The binder, an antibody Fv, covers a face of the bacterial addiction module toxin RelE formed by a sheet, its flanking helices and nearby loops. The heavy chain (HC) lays CDR-H3 along a strand and against the helices, while the light chain (LC) spreads over the sheet.

Target: MSRWRIEFDDRAAKQFRRLGVVDQKRVRSFLDDRVLQSDDPRVLGKSLSGPMAGLWRYRVGDLRIVVRIEHDVLVVYVVAIDDRSRVYR

Starting design: VH: EVQLVESGGGLVQPGGSLRLSCAASGFTFSSYSMHWVRQAPGKGLEWVAYISTDGSSTSYADSVKGRFTISADTSKNTAYLQMNSLRAEDTAVYYCARKFISRLYGYNALTPGPLDYWGQGTLVTVSS VL: DIQMTQSPSSLSASVGDRVTITCRASQSILYSLAWYQQKPGKAPKLLIYSADDLQSGVPSRFSGSRSGTDFTLTISSLQPEDFATYYCQQYLSFSATFGQGTKVEIK

Here is the predicted structure of the unmutated complex.
């Protein structure tokens, strides 16, 4: 049983709302069915480097979900969601 | 009109305890997380703690962890800060402030900012 | 913890001047940065959130910008009511951090 929670930054929530319905469903399914069910959400993604060091990203189709993983409080904090060409800007 | 009114500050000896209250009105209390931020005399701002108003999430600064407890009573639209084992360095004006909780399909944005409204503060002095 | 280094610590300026205040984050915080104004004896007031979004009711002479981990608050034409101390705040993590403050004084 997962002990992890998912929380959204306000900007990421706005990005999510602007996605099309299909992409919203894909993102929700990934977060609910994969990330929340994981014993270690890091294994589902890749750590970022350079200016983005300390953050992680997940792939959902053409979308990227950038997160901060807070181990002390067991939270995956979503900080950006966008197409792979825009999310790192 | 939005109001946040802090109370319960005063003079207390080191090792003592004090309970601060933040009474909220003029907005839907359950739509916000409540925060405490303190400011020592002549110094800058230091975030202390937050609580979602349903009590499901709390966070504390390392400097107060284990000594302070934040709570909320939604029936009274009031947040509280129980401060135990007080030290001289806890001397400050304590502000309560709010952050809008953005909801997204059962997810919440529970971060320590941005803080869009602040009370006027209550002074806590810890001195022999 | 994410450290916020604010500069300058104080500055003197005249009404009408362009004023620039900078915060640097010790690591990436993306756009999770707010600016606050505080006058003596008063509570802080939110000016800018998400690095560059103007809070409702705040005059348009205030603006924010981001370049990597460097963040800037600009007051395009300083007014008498703008003499105050300004703070940045990162809110990416659950434990927020404020800059040390910049006091803007009348020359």
């Amino acid at each position: 049983m997962s002990r992890w929670r998912i929380e959204f930054d306000d900007r990421a929530a706005k990005q999510f709302r602007r996605l099309g319905v299909v992409d919203q469903k894909r993102v929700r399914s990934f977060l609910d069915d994969r990330v929340l069910q994981s014993d270690d959400p890091r294994v589902l993604g890749k750590s970022l480097s350079g200016p983005m060091a300390g953050l992680w990203r997940y792939r959902v189709g053409d979308l990227r979900i950038v997160v901060r993983i807070e181990h002390d409080v067991l939270v995956v904090y979503v900080v950006a969601i966008d197409d792979r060409s825009r999310v790192y800007r | 009109e939005v109001q946040l009114v802090e109370s319960g500050g005063g003079l207390v000896q080191p090792g003592g305890s004090l309970r601060l209250s933040c009474a909220a009105s003029g907005f839907t209390f359950s739509s916000y997380s409540m925060h405490w931020v303190r400011q020592a005399p002549g110094k800058g701002l230091e975030w202390v703690a937050y609580i979602s108003t349903d009590g499901s999430s709390t966070s504390y600064a390392d400097s107060v962890k284990g000594r302070f407890t934040i709570s909320a009573d939604t029936s009274k639209n009031t947040a509280y800060l129980q401060m135990n084992s007080l030290r001289a360095e806890d001397t400050a004006v304590y502000y309560c402030a709010r952050k809008f909780i953005s909801r997204l399909y059962g997810y919440n944005a529970l971060t320590p900012g941005p803080l869009d409204y602040w009370g006027q503060g209550t002074l806590v002095t810890v001195s022999s | 913890d994410i450290q916020m280094t604010q500069s300058p610590s104080s500055l003197s300026a005249s009404v009408g001047d362009r004023v620039t205040i900078t915060c640097r984050a010790s690591q990436s915080i993306l756009y999770s940065l707010a600016w606050y104004q505080q006058k003596p004896g008063k509570a802080p007031k939110l000016l800018i959130y998400s690095a560059d979004d103007l809070q409702s009711g705040v005059p348009s002479r205030f603006s924010g910008s981001r370049s990597g981990t460097d963040f800037t608050l600009t007051i395009s034409s300083l007014q008498p009511e703008d003499f105050a101390t300004y703070y940045c705040q990162q809110y990416l993590s659950f434990s927020a951090t404020f800059g040390q403050g910049t006091k803007v004084e009348i020359k």

All structures and binding outcomes described here are computed, and none has been measured. Numbering is sequential along each chain. Binder residues carry HC or LC, and unprefixed residues belong to RelE.

## Variant 1: HC Y105L

HC Y105L scores about level with the starting design, which remains the incumbent, meaning the best so far. The CDR-H3 tyrosine rests against helix residues F16 and R28, whereas the leucine cannot be placed reliably. The tie suggests that the ring adds little.

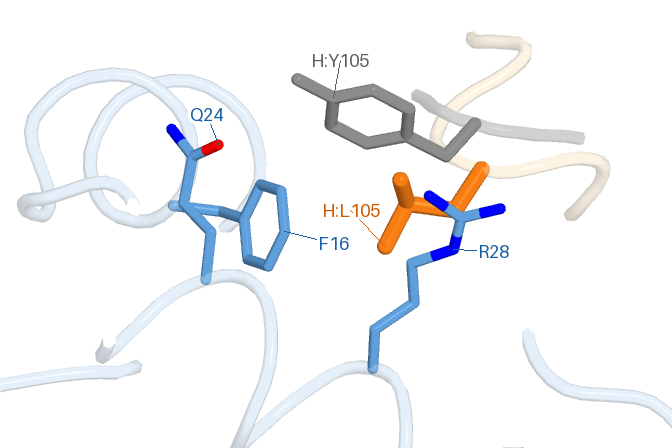
HC Y105L, with the old side chain gray, the new one orange and target residues F16, Q24 and R28 blue. These views use one predicted model apiece and draw its polar contacts as dashes; the text follows the consensus of the predictions, so the two can differ.

## Variant 2: LC S32V

LC S32V is predicted to bind more tightly and becomes the incumbent. This CDR-L1 position trades a hydrogen bond to D9 for nonpolar contact with V79, which LC L92 no longer contacts. Covering the hydrophobic sheet from here is probably worth more than a polar bond that competes with water.

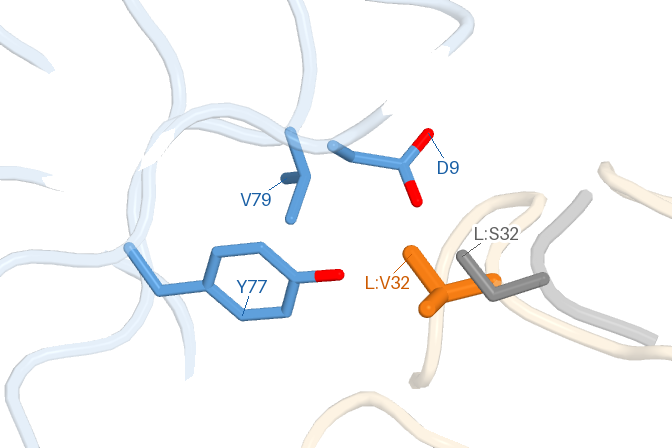
LC S32V beside D9, Y77 and V79.

## Variant 3: HC T111L

HC T111L scores below the incumbent and is dropped. Both side chains lie against Y77 from CDR-H3, and HC Y107 even gains contact with L36, so the contacts do not explain the decline.

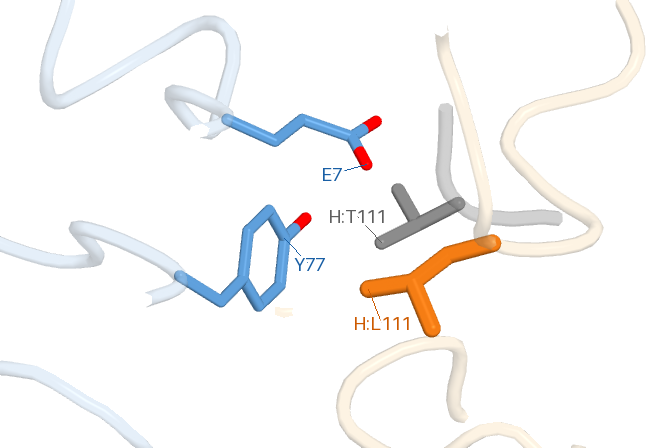
HC T111L with E7 and Y77.

## Variant 4: LC S50H

LC S50H is computed to be unfavorable and is not kept. The CDR-L2 serine only grazes D9 and R11, and the histidine's position is uncertain. A bulky ring may fit poorly beside these charged residues.

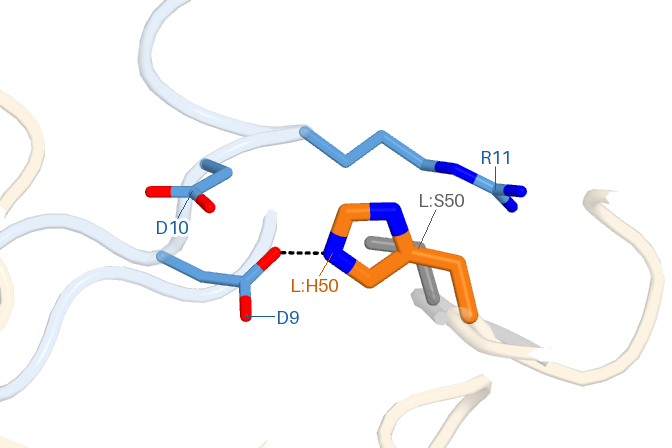
LC S50H near D9, D10 and R11.

## Variant 5: LC S93L

LC S93L underperforms severely in silico, leaving the incumbent in place. The CDR-L3 serine sits at the fringe of R68 and E70, and the leucine has no dependable placement. A larger, nonpolar group plausibly suits this charged rim badly.

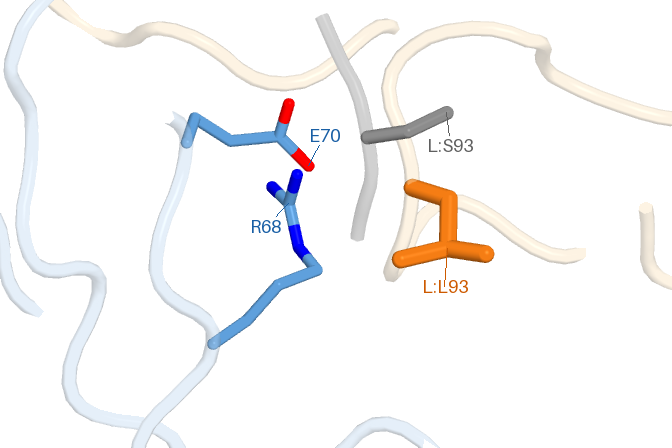
LC S93L next to R68 and E70.

## Variant 6: LC Y31Q and LC Y91I

Together, LC Y31Q and LC Y91I are inferior by the score, and neither is retained. In the incumbent, LC Y31 leans on R11, while LC Y91 in CDR-L3 brushes D9 and Y77. Neither replacement is modelled with confidence, and the cost cannot be divided between the two lost rings.

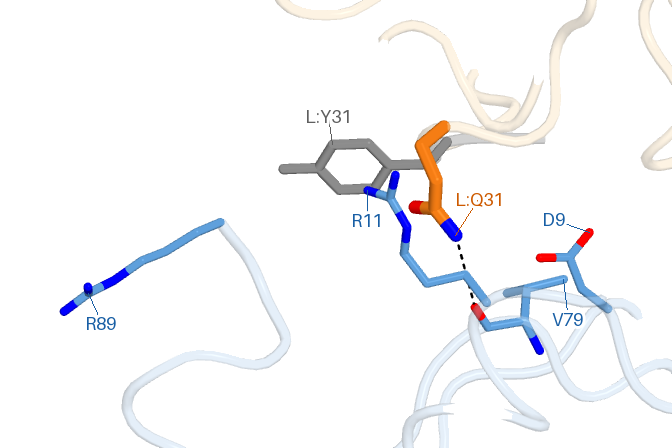
LC Y31Q with D9, R11, V79 and R89.

## Variant 7: HC Y105G and LC F94D

Pairing HC Y105G with LC F94D is predicted to weaken binding greatly, so the incumbent stands. The pair removes the tyrosine that meets F16 and R28 and the CDR-L3 phenylalanine that covers V73, and the new geometry is unresolved. Glycine may loosen the loop, and aspartate may be unwelcome beside a valine and the acidic E70, but neither effect is isolated.

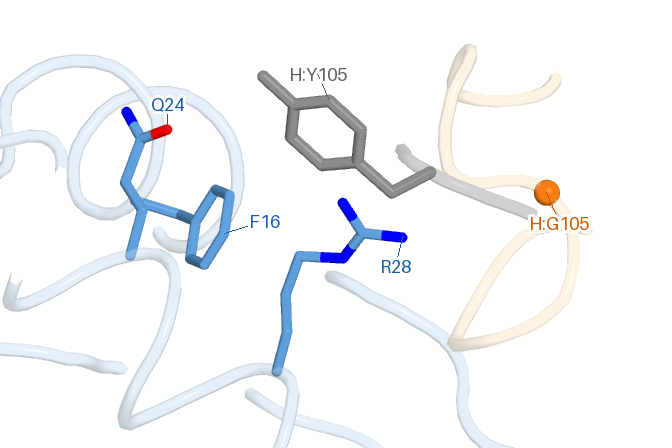
HC Y105G, laid onto the earlier design's pose, with F16, Q24 and R28.

## Variant 8: LC Y31V

LC Y31V scores far below the incumbent and is discarded. The CDR-L1 tyrosine offers R11 a broad aromatic surface, a common partner for arginine. Valine, whose placement is uncertain, is probably too short to substitute.

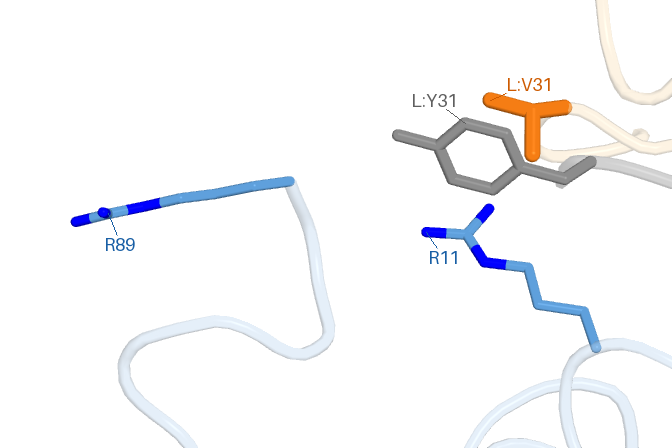
LC Y31V alongside R11 and R89.

## Variant 9: LC L30S

With LC L30S, the Fv is predicted to bind much more weakly, and the leucine stays. From CDR-L1 it nestles among M52, L55 and V79, whereas the serine cannot be located reliably. A small hydroxyl side chain would likely leave this hydrophobic patch uncovered.

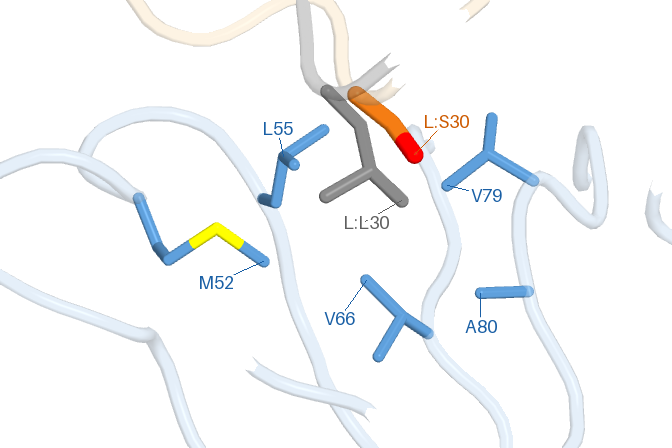
LC L30S amid M52, L55, V66, V79 and A80.

## Variant 10: LC L30D and LC Y91A

LC L30D with LC Y91A is computed to be strongly unfavorable and is set aside. The changes remove the leucine that meets M52, L55 and V79 and the ring that skims D9 and Y77, and no trustworthy arrangement emerges. Charge on the hydrophobic patch is a plausible cause, although the alanine may contribute.

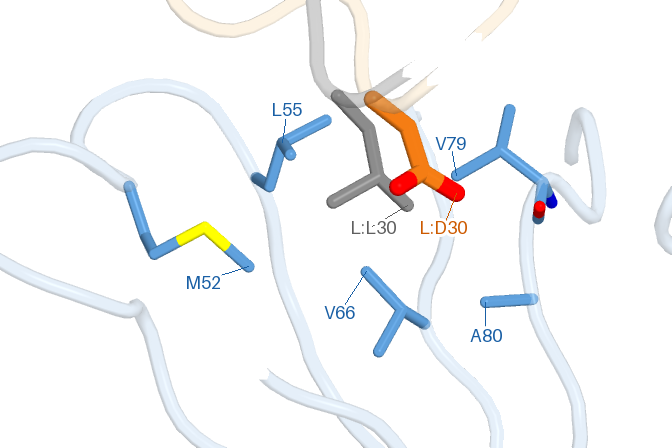
LC L30D, superimposed on the earlier design's pose, with M52, L55, V66 and V79.

## Variant 11: LC V32N

LC V32N is far inferior by the score, so the valine remains. Valine contacts V79, while the asparagine's position is unclear. Since serine also trails valine, this site appears to prefer a nonpolar side chain.

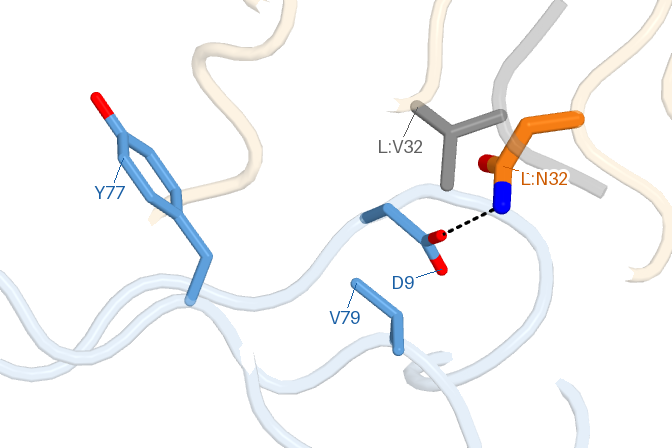
LC V32N near D9, Y77 and V79.

## Variant 12: LC S93R

LC S93R underperforms in silico and is not adopted. Serine lightly touches R68 and E70, and the arginine is not placed with any certainty. It could in principle pair with E70, but its size or repulsion from R68 may outweigh that.

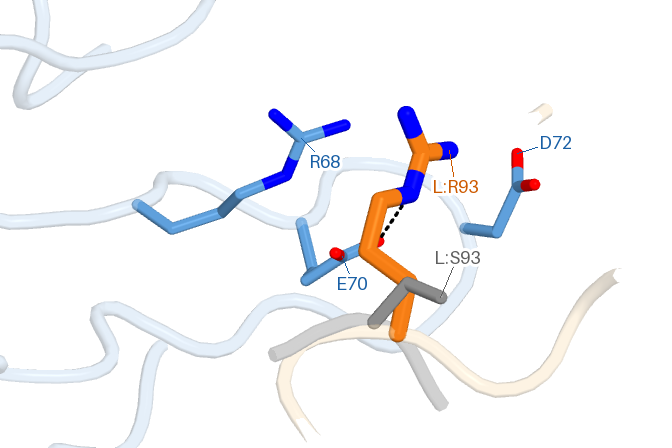
LC S93R with R68, E70 and D72.

## Variant 13: LC L92A and LC S93L

The combination of LC L92A and LC S93L scores far below the incumbent and is dropped. LC L92 ordinarily lies against R68 and Y77, with LC S93 at the edge of R68 and E70; neither new residue has a reliable position. Because LC S93L is very costly alone, the result says little about the alanine.

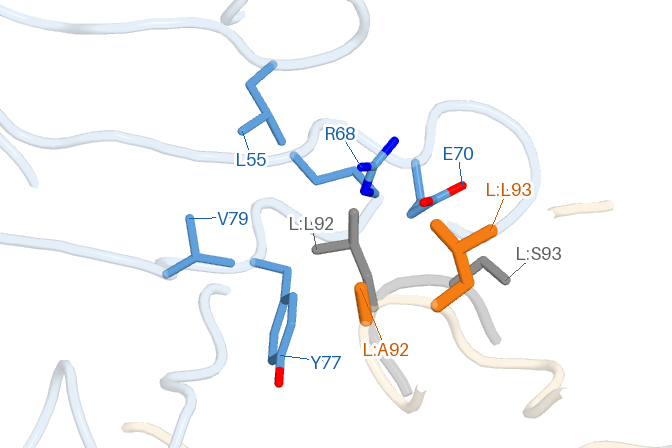
LC L92A and LC S93L with L55, R68, E70, Y77 and V79.

## Variant 14: LC S93W

Much weaker binding is predicted for LC S93W, and the incumbent is unchanged. The serine's glancing contact with R68 and E70 gives way to an indole of uncertain placement. As with leucine, hydrophobic bulk seems ill suited here.

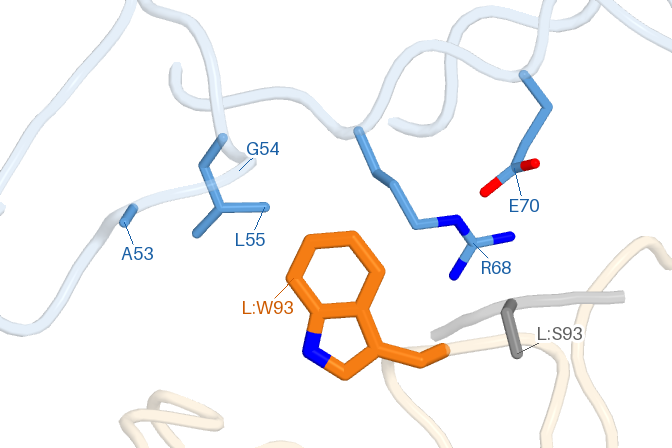
LC S93W beside A53, G54, L55, R68 and E70.

## Variant 15: HC L104F and LC Q27V

HC L104F with LC Q27V greatly outperforms the incumbent in silico, and both changes are carried forward. In CDR-H3, the leucine contacts F8, A13 and F16, and the phenylalanine meets F8 and F16. In CDR-L1, the glutamine skirts A53, G54 and R68, and the valine is similarly peripheral, near P51 and A53. Packing among aromatic rings is an attractive explanation, but neither change is tested alone.

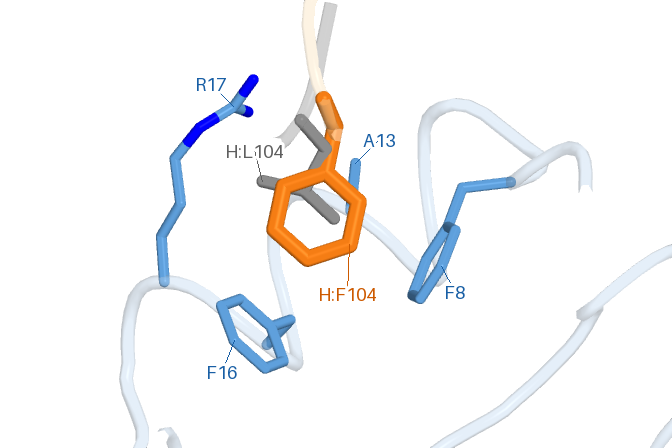
HC L104F among F8, A13, F16 and R17.

## Variant 16: LC S93E

LC S93E is predicted to bind more weakly than the new incumbent and is not kept. The serine now rests against R68. Glutamate preserves that contact and adds a salt bridge to it, while LC F94 gains contact with E70. These gains do not explain the loss, though the cost of fitting and desolvating a larger, charged group might.

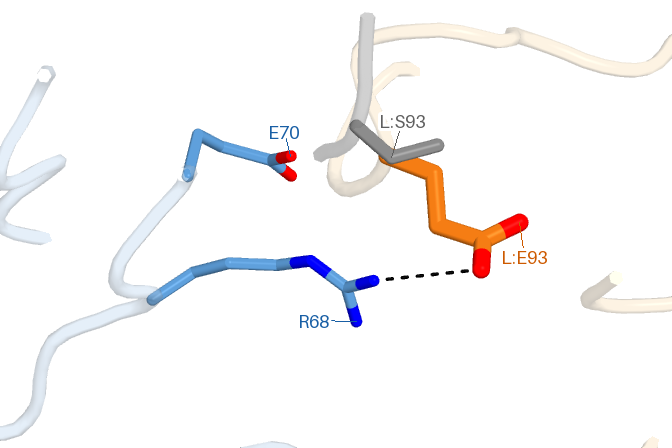
LC S93E with R68 and E70.

## Variant 17: HC Y105P

HC Y105P is superior by the score and becomes the incumbent. The tyrosine lies against R28, which the proline scarcely reaches. Elsewhere in the loop, HC S102 gains a backbone hydrogen bond to E7, HC N108 pairs its backbone with that of I6, and HC A109 meets R5. Proline restricts the backbone as leucine cannot, and may thereby favor a loop shape that follows the target strand.

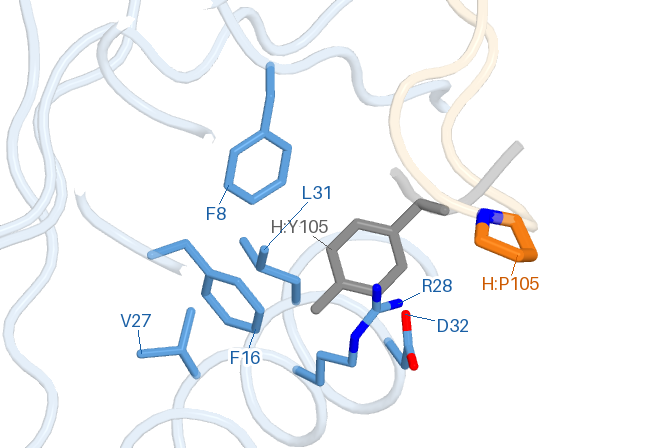
HC Y105P with F8, F16, V27, R28, L31 and D32.

## The final design

The best design overall carries HC L104F, HC Y105P, LC Q27V and LC S32V. It scores far above the starting design, and its interface is predicted with confidence.

Final design: VH: EVQLVESGGGLVQPGGSLRLSCAASGFTFSSYSMHWVRQAPGKGLEWVAYISTDGSSTSYADSVKGRFTISADTSKNTAYLQMNSLRAEDTAVYYCARKFISRFPGYNALTPGPLDYWGQGTLVTVSS VL: DIQMTQSPSSLSASVGDRVTITCRASVSILYVLAWYQQKPGKAPKLLIYSADDLQSGVPSRFSGSRSGTDFTLTISSLQPEDFATYYCQQYLSFSATFGQGTKVEIK

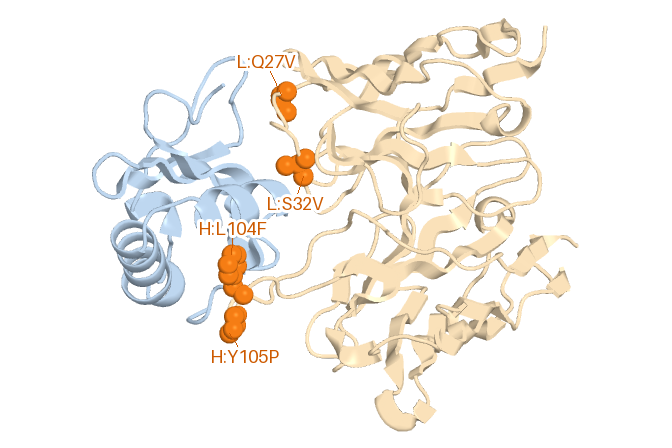
The final complex, with RelE pale blue, the binder pale orange and the changed side chains as orange spheres.

On the HC side, the predictions favor a CDR-H3 that combines aromatic packing with backbone pairing. HC F104, introduced together with LC V27, sits against F8, A13 and F16. HC Y107 lies among I6, F8, R28 and L31 and hydrogen-bonds to D32. HC N108 and HC A109 pair with the I6 backbone, apparently helped by HC P105, and HC T111 is preferred to leucine against Y77.

On the LC side, they favor nonpolar cover for the sheet: LC L30 on M52, L55, V66 and V79, and LC V32 on Y77 and V79. LC L92 and LC F94 extend that cover, although neither is tested alone. The aromatic LC Y31 is favored against R11, and nearby LC D52 and LC D53 form modelled salt bridges with R11 and K14, respectively.

The predictions disfavor polar replacements for LC L30 or LC V32, loss of the LC Y31 ring, and histidine in place of LC S50. LC S93 is best left small, since every larger residue tried there scores lower, even one that forms a salt bridge.